A binding site that mixes aromatic rings with charged side chains poses a chemical problem: a binder must cover the oily surfaces without leaving polar groups buried and unpaired. Here that site lies on a nucleotidyltransferase domain protein from Leptospira, and the binder is a nanobody. All structures and binding outcomes below come from prediction, not measurement.

Target: MSVIVFPKRDPFGGMSREELMEKIRFSIRDKAIQAYLFGSIARNEEHAYSDVDLILILNTKVPFLNRPELFPELLALPVELNLFVYTPQEWEKVRNQSKYPGFWKSVFEDMIPLIKNLS

Starting nanobody: EVQLLESGGGLVQPGGSLRLSCAASGRFDFPLSSAWFRQAPGKERELVSEIHVTGGTYYADSVKGRFTISRDNSKNTLYLQMNSLKPEDTAVYYCNAFAYPDDELDDYWGQGTLVTVSS

Predicted structure:
């Protein structure tokens, strides 16, 4: 009698962590001024149902709720993605939220830049 | 035109419970994060609890295990269940949303509701 084995759920969509990060970097190339990974994946605390939590910073006049459409390659990734796109001015307001001990302070403490130095 | 309307404050004995509500009116359909702050006389406003659109929560150490933040998206209402109340919980409690109701990211505040814990 054979045992049916179901595939394990995988927050990286079948890729290694490094492969996923490289796909993300490629998808945002020449579009984002800065990008950060945050949440459980950034802390190496992910589980099977973890989301990929991304912050992107870019100049745009597109309304906040429509900004993910600027990144169709990201939306096509085989992962559960939470994508937050801010302008530099908005990002300063988000940074000011981190003065309180809370969600935003935790984000700023744990987030990992995806775009290294801008030269 | 965007309004946050707190209710549920009042006078309660030590060890008692209260449930605060914050109903959002207008175009508050997609707040980025929502929070309860409090301010006791002569003290600075402090973050009590926060819930992010991704479901992440925060609680101040002084309230952990006693207070529970939640949202009912169908009613567009934020709640704070406060159990085991202590005299040091006496404060004006403010509902806060960090959101884009007018296409500009900002903090939006309710008028406050007084909670008095006294024997």
């Amino acid at each position: 009698m054979s045992v049916i084995v179901f595939p394990k759920r995988d927050p990286f969509g079948g890729m290694s962590r490094e492969e996923l990060m490289e796909k993300i970097r490629f998808s945002i190339r020449d579009k984002a001024i800065q990008a950060y990974l945050f949440g459980s994946i950034a802390r190496n605390e992910e589980h099977a149902y973890s989301d990929v939590d991304l912050i992107l910073i870019l100049n745009t006049k597109v309304p906040f709720l429509n900004r993910p459409e600027l990144f169709p390659e990201l939306l096509a990734l085989p992962v559960e993605l939470n994508l937050f796109v801010y302008t530099p001015q908005e990002w300063e307001k988000v940074r000011n939220q981190s003065k309180y001990p809370g969600f935003w302070k935790s984000v700023f403490e744990d987030m990992i830049p995806l775009i290294k130095n801008l030269s | 035109e965007v309004q946050l309307l707190e209710s549920g404050g009042g006078l309660v004995q030590p060890g008692g419970s209260l449930r605060l509500s914050c109903a959002a009116s207008g175009r508050f359909d997609f707040p980025l994060s929502s929070a309860w702050f409090r301010q006791a006389p002569g003290k600075e406003r402090e973050l009590v609890s926060e819930i992010h659109v991704t479901g992440g929560t925060y609680y101040a150490d002084s309230v952990k295990g006693r207070f529970t933040i939640s949202r009912d998206n169908s009613k567009n209402t934020l709640y704070l269940q406060m159990n085991s109340l202590k005299p040091e919980d006496t404060a004006v409690y403010y509902c806060n949303a960090f959101a884009y109701p007018d296409d500009e990211l900002d903090d939006y505040w309710g008028q406050g509701t007084l909670v008095t814990v006294s024997s």

Numbering is sequential along each chain, without an antibody scheme. Substitutions are always in the binder, and each round modifies the running best, initially the starting nanobody.

## Round 1

What does S33G/Y58F do? Binder S33 hydrogen-bonds to target W104, while binder Y58 rests on target P101 and G102, hydrogen-bonding to the P101 backbone.

Result: The variant is predicted to bind far worse and is dropped. No reliable pose emerges. Both substitutions remove a hydrogen-bonding hydroxyl, and either loss could matter.

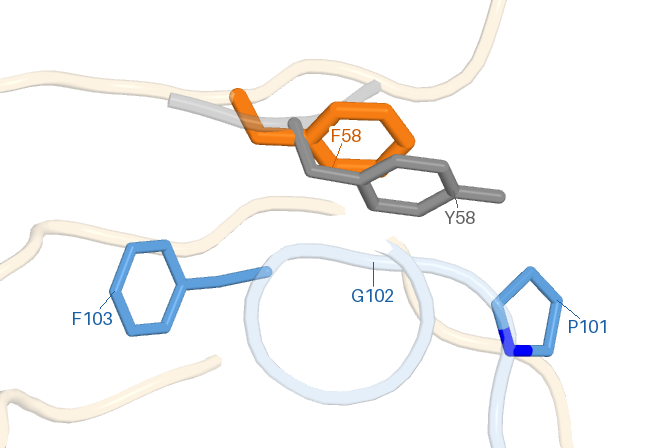
Y58F beside target P101, G102 and F103, with the old side chain gray, the new one orange and target residues blue. The close-ups each come from a single predicted structure, whose polar contacts are dashed; the discussion ignores those that don't recur across predictions.

## Round 2

How does T54A/Y58N fare? Binder T54 lies against target N82 and F84, and binder Y58 against the target's P101 loop.

Result: Computed binding goes down sharply, and the pair is discarded. The pose is uncertain, but both smaller side chains probably cover less of the target.

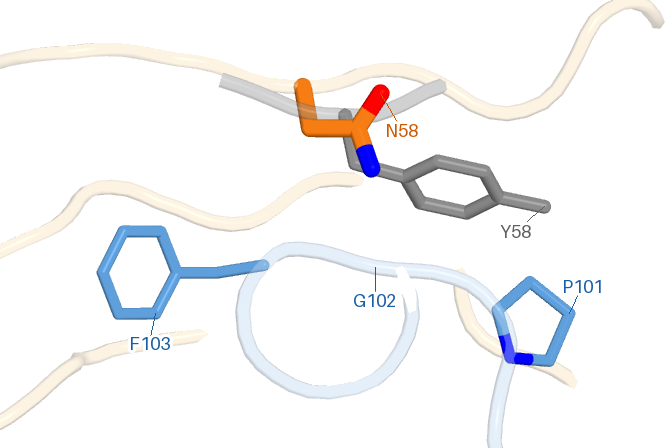
Y58N near target P101, G102 and F103.

## Round 3

What follows from Y100H/E104A? In CDR3, binder Y100 touches target F64 and hydrogen-bonds to E90, while binder E104 forms a salt bridge with target K93.

Result: The pair is predicted to diminish binding and is dropped. No dependable pose is found. Alanine cannot form the salt bridge, and histidine may not reach target E90.

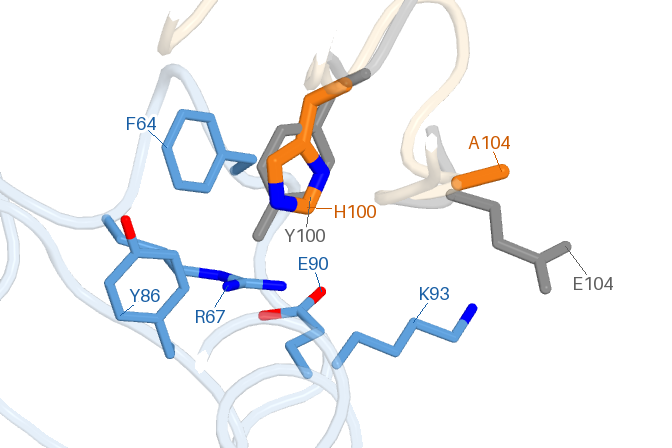
Y100H/E104A with target F64, E90 and K93.

## Round 4

What about T54N/Y58R/L105R? Binder T54 meets target N82 and F84, binder Y58 the P101 loop, and binder L105 target Y86 and E90, with a backbone hydrogen bond to K93.

Result: The set is predicted to be very damaging and is rejected. With no trustworthy pose, one can only suspect that polar and charged groups suit these packing positions poorly.

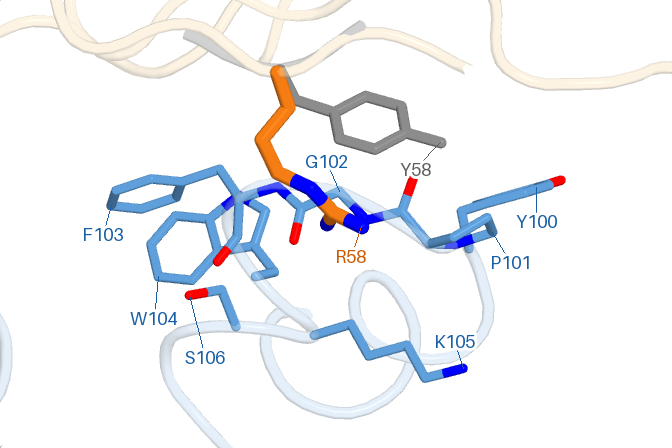
Y58R overlaid on the earlier pose, near target P101, G102 and F103.

## Round 5

How does the interface take E50T/V53F? Binder E50 touches target F103 and hydrogen-bonds to its backbone; binder V53 sits on target F84.

Result: Computed binding falls steeply, so neither is kept. The placement is unresolved. Threonine may be too short for the hydrogen bond, or phenylalanine too bulky beside target F84.

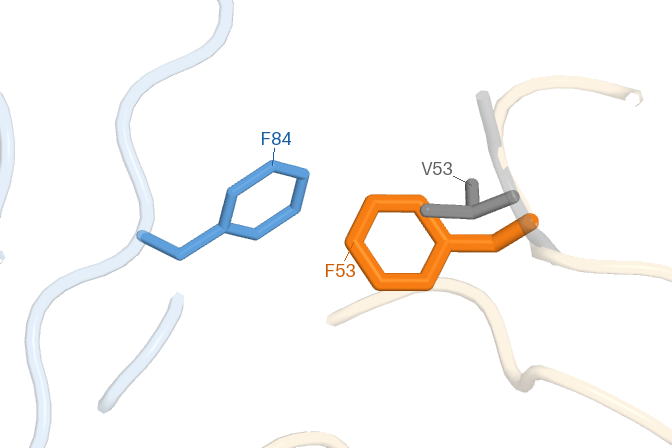
V53F overlaid on the earlier pose, beside target F84.

## Round 6

What comes of T54I/L105N/D107T? Binder T54 contacts target N82 and F84, binder L105 target Y86, E90 and K93, and binder D107 hydrogen-bonds to target Q97.

Result: The set is predicted to be tolerated, with no real gain, and the running best stays. The pose shifts: binder I54 adds target F38 and F103, while binder N105 and T107 make no lasting contact. New packing may offset the losses.

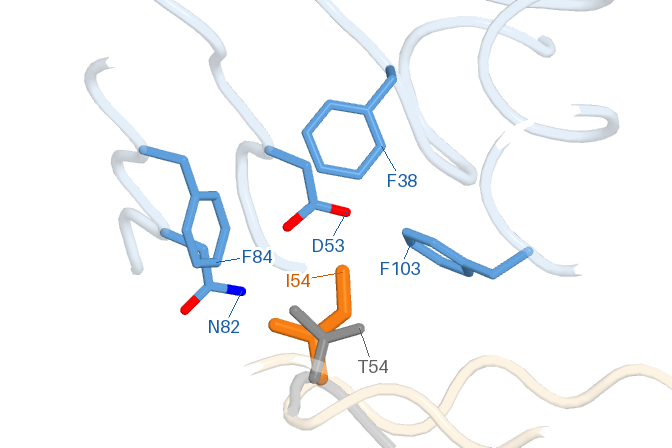
T54I among target F38, N82, F84 and F103.

## Round 7

What does L32K/Y58R bring? Binder L32 nestles among target F84, Y86 and W104, and binder Y58 covers target P101 and G102.

Result: The variant is predicted to bind much worse and is abandoned. No convincing pose forms. Burying a charge among aromatic rings is plausibly costly, though Y58R could also be responsible.

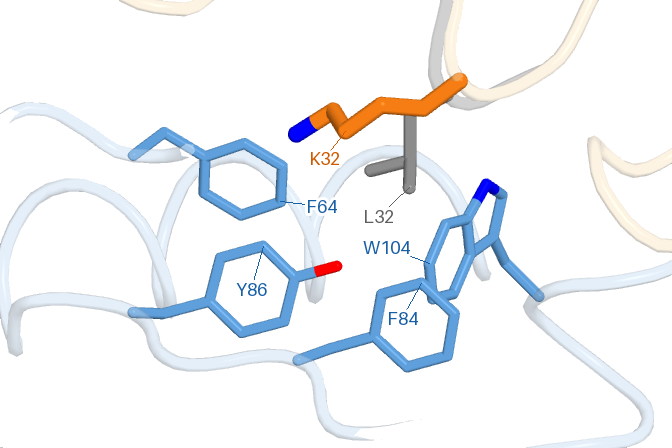
L32K overlaid on the earlier pose, among target F64, F84, Y86 and W104.

## Round 8

How does S33T/D107N compare? Binder S33 and D107 hydrogen-bond to target W104 and Q97, respectively.

Result: The pair is predicted to boost binding and becomes the running best. Binder T33 now packs against target F103 and W104, and binder N107 retains the bond to Q97. Threonine's extra methyl may suit the rings, but its effect is not isolated.

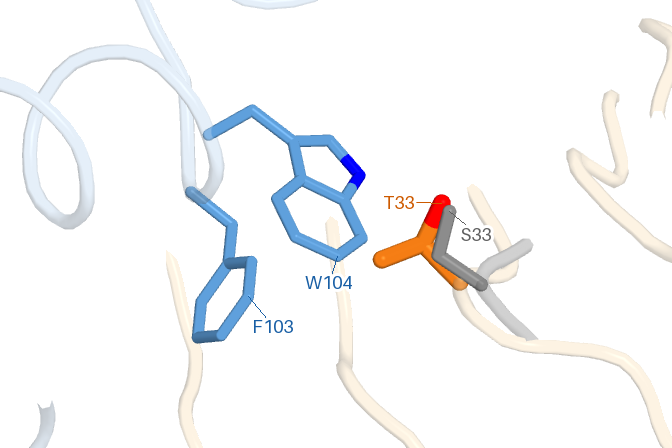
S33T beside target F103 and W104.

## Round 9

What happens with P31V/L32I? Binder P31 has no regular target contact, while binder L32 now touches target F64, F84 and Y86.

Result: Computed binding goes up greatly, and both are carried forward. Binder V31 stays off the target, binder I32 meets F64 and W104, and binder F30 gains target F64 and F84. Replacing proline beside a newly branched residue may let CDR1 settle more snugly.

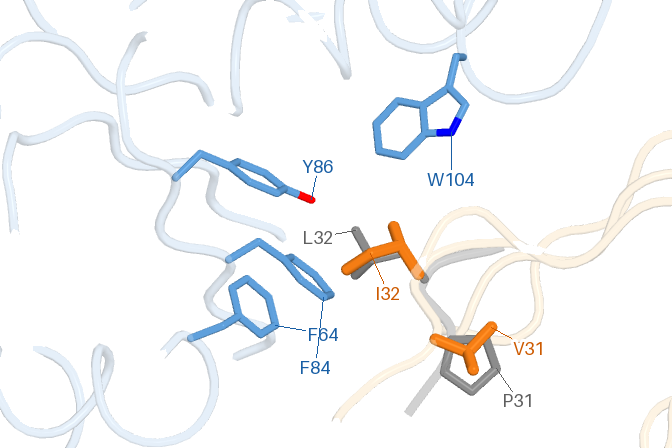
P31V/L32I with target F64, F84, Y86 and W104.

## Round 10

Where does D29L/V53A/P101L lead? Binder D29 grazes target L65, binder V53 rests on target F84, and binder P101 has no persistent contact.

Result: The set is predicted to be advantageous and becomes the running best. Binder L29 packs against target L65, binder A53 keeps F84, and binder L101 remains uninvolved. Leucine is a likelier partner than aspartate for that oily spot, though the credit cannot be divided.

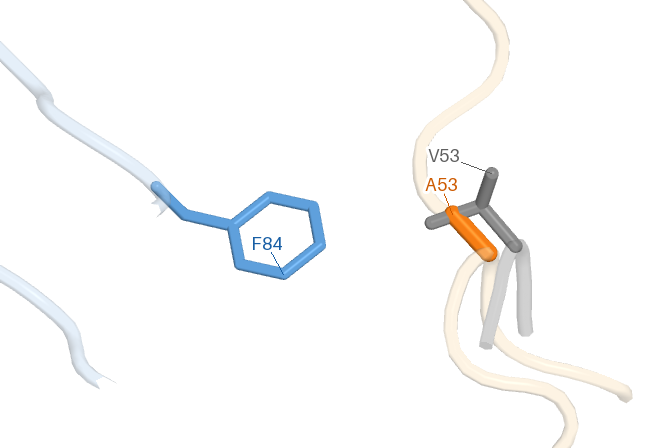
V53A beside target F84.

## Round 11

What is the effect of I32K/G56D? Binder I32 lies against target F64, Y86 and W104; binder G56 only brushes target F103.

Result: The pair is predicted to diminish binding severely and is dropped. Binder K32 hydrogen-bonds to target Y86 but leaves F64, binder D56 finds no partner, and binder F30 loses target L65 and F84. The new bond probably cannot repay the disrupted hydrophobic packing.

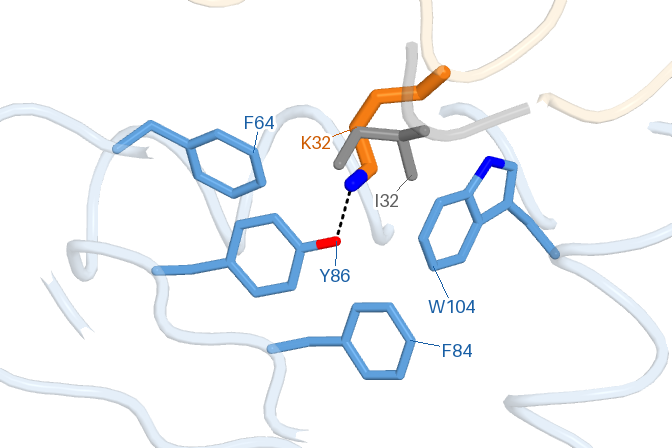
I32K among target F64, F84, Y86 and W104.

## Round 12

How does H52F/A53Q/T57F turn out? Binder H52 touches target F38, F84, F103 and W104, binder A53 touches F84, and binder T57 skims F103.

Result: The variant is predicted to bind worse and is set aside. Binder F52 retains only target F84 and F103, while binder Q53 and F57 make no stable contact. The larger side chains may disturb the fit of CDR2.

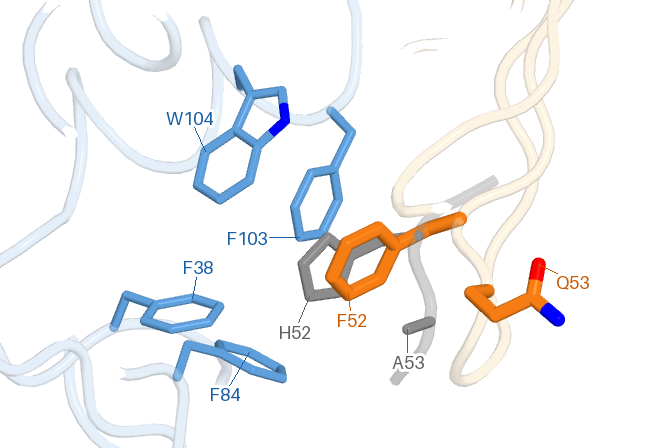
H52F/A53Q with target F38, F84, F103 and W104.

## Round 13

What does restoring starting residues with I32L/A53V do? Binder I32 contacts target F64, Y86 and W104, and binder A53 contacts F84.

Result: Computed binding is essentially unchanged, and the running best stands. Binder L32 settles on target F84 and Y86, and binder V53 on F84. Both positions appear to accept similar aliphatic residues, so the earlier gains may owe more to the accompanying substitutions.

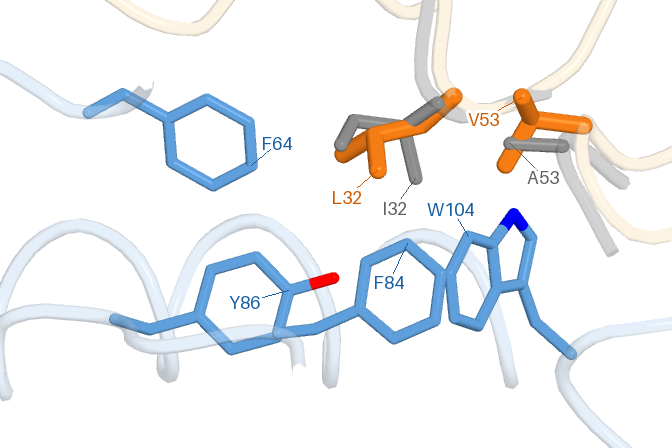
I32L/A53V with target F64, F84, Y86 and W104.

## Round 14

What about I32M/H52W/L105F? Binder I32 and H52 share target W104 and its aromatic neighbors, while binder L105 meets target Y86, E90 and K93.

Result: The set is predicted to be highly damaging and is rejected. Binder M32 shifts toward target F84 and F103, binder W52 holds only F103, and binder F105 adds F64. Tryptophan may be too large for histidine's niche, though any of the substitutions could contribute.

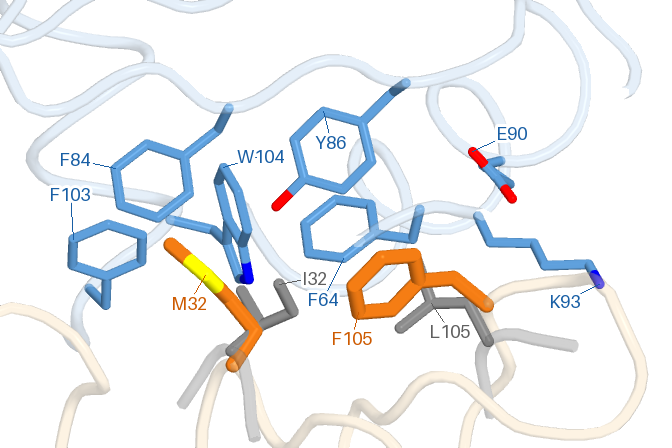
I32M/L105F with target F64, F84, Y86, F103 and W104.

## Round 15

How does Y100R/D103K fare? Binder Y100 touches target F64 and hydrogen-bonds to E90; binder D103 lightly contacts target P63 and E90.

Result: Computed binding goes down heavily, and the pair is discarded. Binder R100 forms a salt bridge with target E90 but approaches target R67, and binder K103 makes no sustained contact. Repulsion and the lost ring may outweigh the new ion pair.

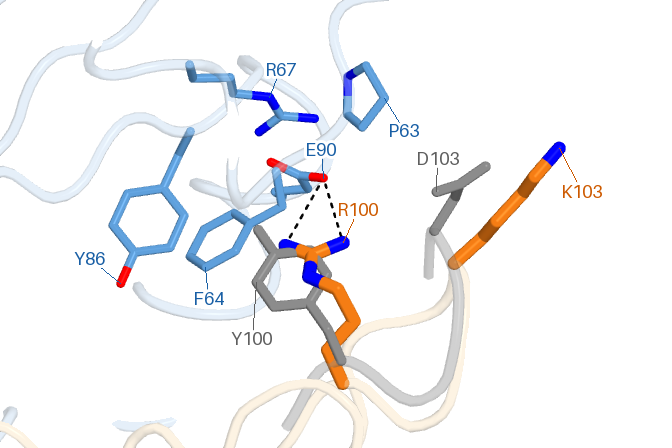
Y100R/D103K with target P63, F64, R67 and E90.

## Round 16

What follows from E50L/G56L/L105F? Binder E50 hydrogen-bonds to the backbone of target F103, binder G56 grazes that residue, and binder L105 contacts target Y86, E90 and K93.

Result: The variant is predicted to bind far worse and is not kept. Both new leucines touch target F103 and binder F105 adds F64, but the bond from position 50 disappears and binder L29 and I32 lose contacts. Added hydrophobic bulk apparently cannot compensate.

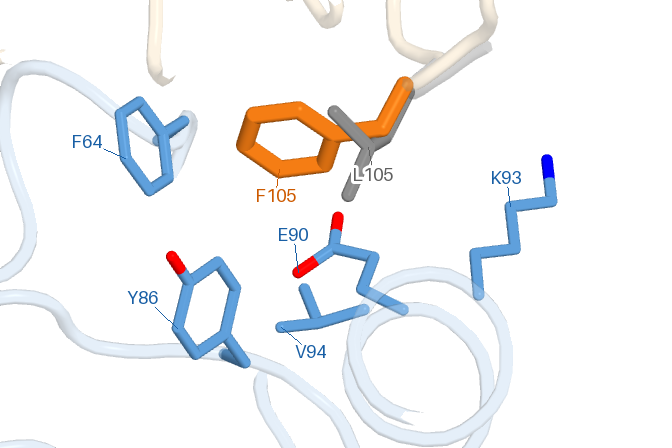
L105F with target F64, Y86, E90 and K93.

## What this target wants

The best design overall comes from round 10. It carries D29L/P31V/L32I/S33T/V53A/P101L/D107N and is predicted to bind far better than the start, with a confidently modelled interface.

Final nanobody: EVQLLESGGGLVQPGGSLRLSCAASGRFLFVITSAWFRQAPGKERELVSEIHATGGTYYADSVKGRFTISRDNSKNTLYLQMNSLKPEDTAVYYCNAFAYLDDELDNYWGQGTLVTVSS

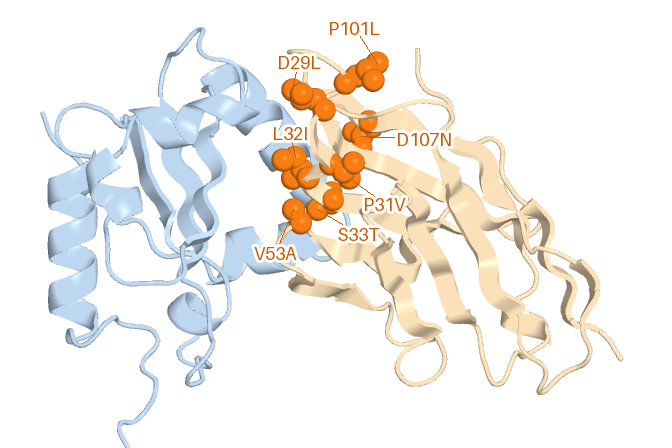
The final complex, with the target pale blue, the binder pale orange and side chains that differ from the start as orange spheres.

The predictions favor a hydrophobic CDR1 over target F64, L65, F84, Y86 and W104: binder L29 and F30, isoleucine or leucine at 32, and T33. In CDR2, they favor E50 for the target F103 backbone, H52 among the rings, alanine or valine at 53, threonine or perhaps isoleucine at 54, and Y58 on the target's P101 loop. In CDR3, they favor keeping Y100 for target F64 and E90, and E104 for target K93. Binder F98 and L105 also pack along that helix, although F98 is never varied and L105 is replaced once without a net predicted loss.

The predictions disfavor variants with lysine at binder position 32, larger rings at 52, bulky residues at 53, arginine at 100, phenylalanine at 105, or replacements for E50 or Y58. Because substitutions always come in groups, each single-position preference remains an inference.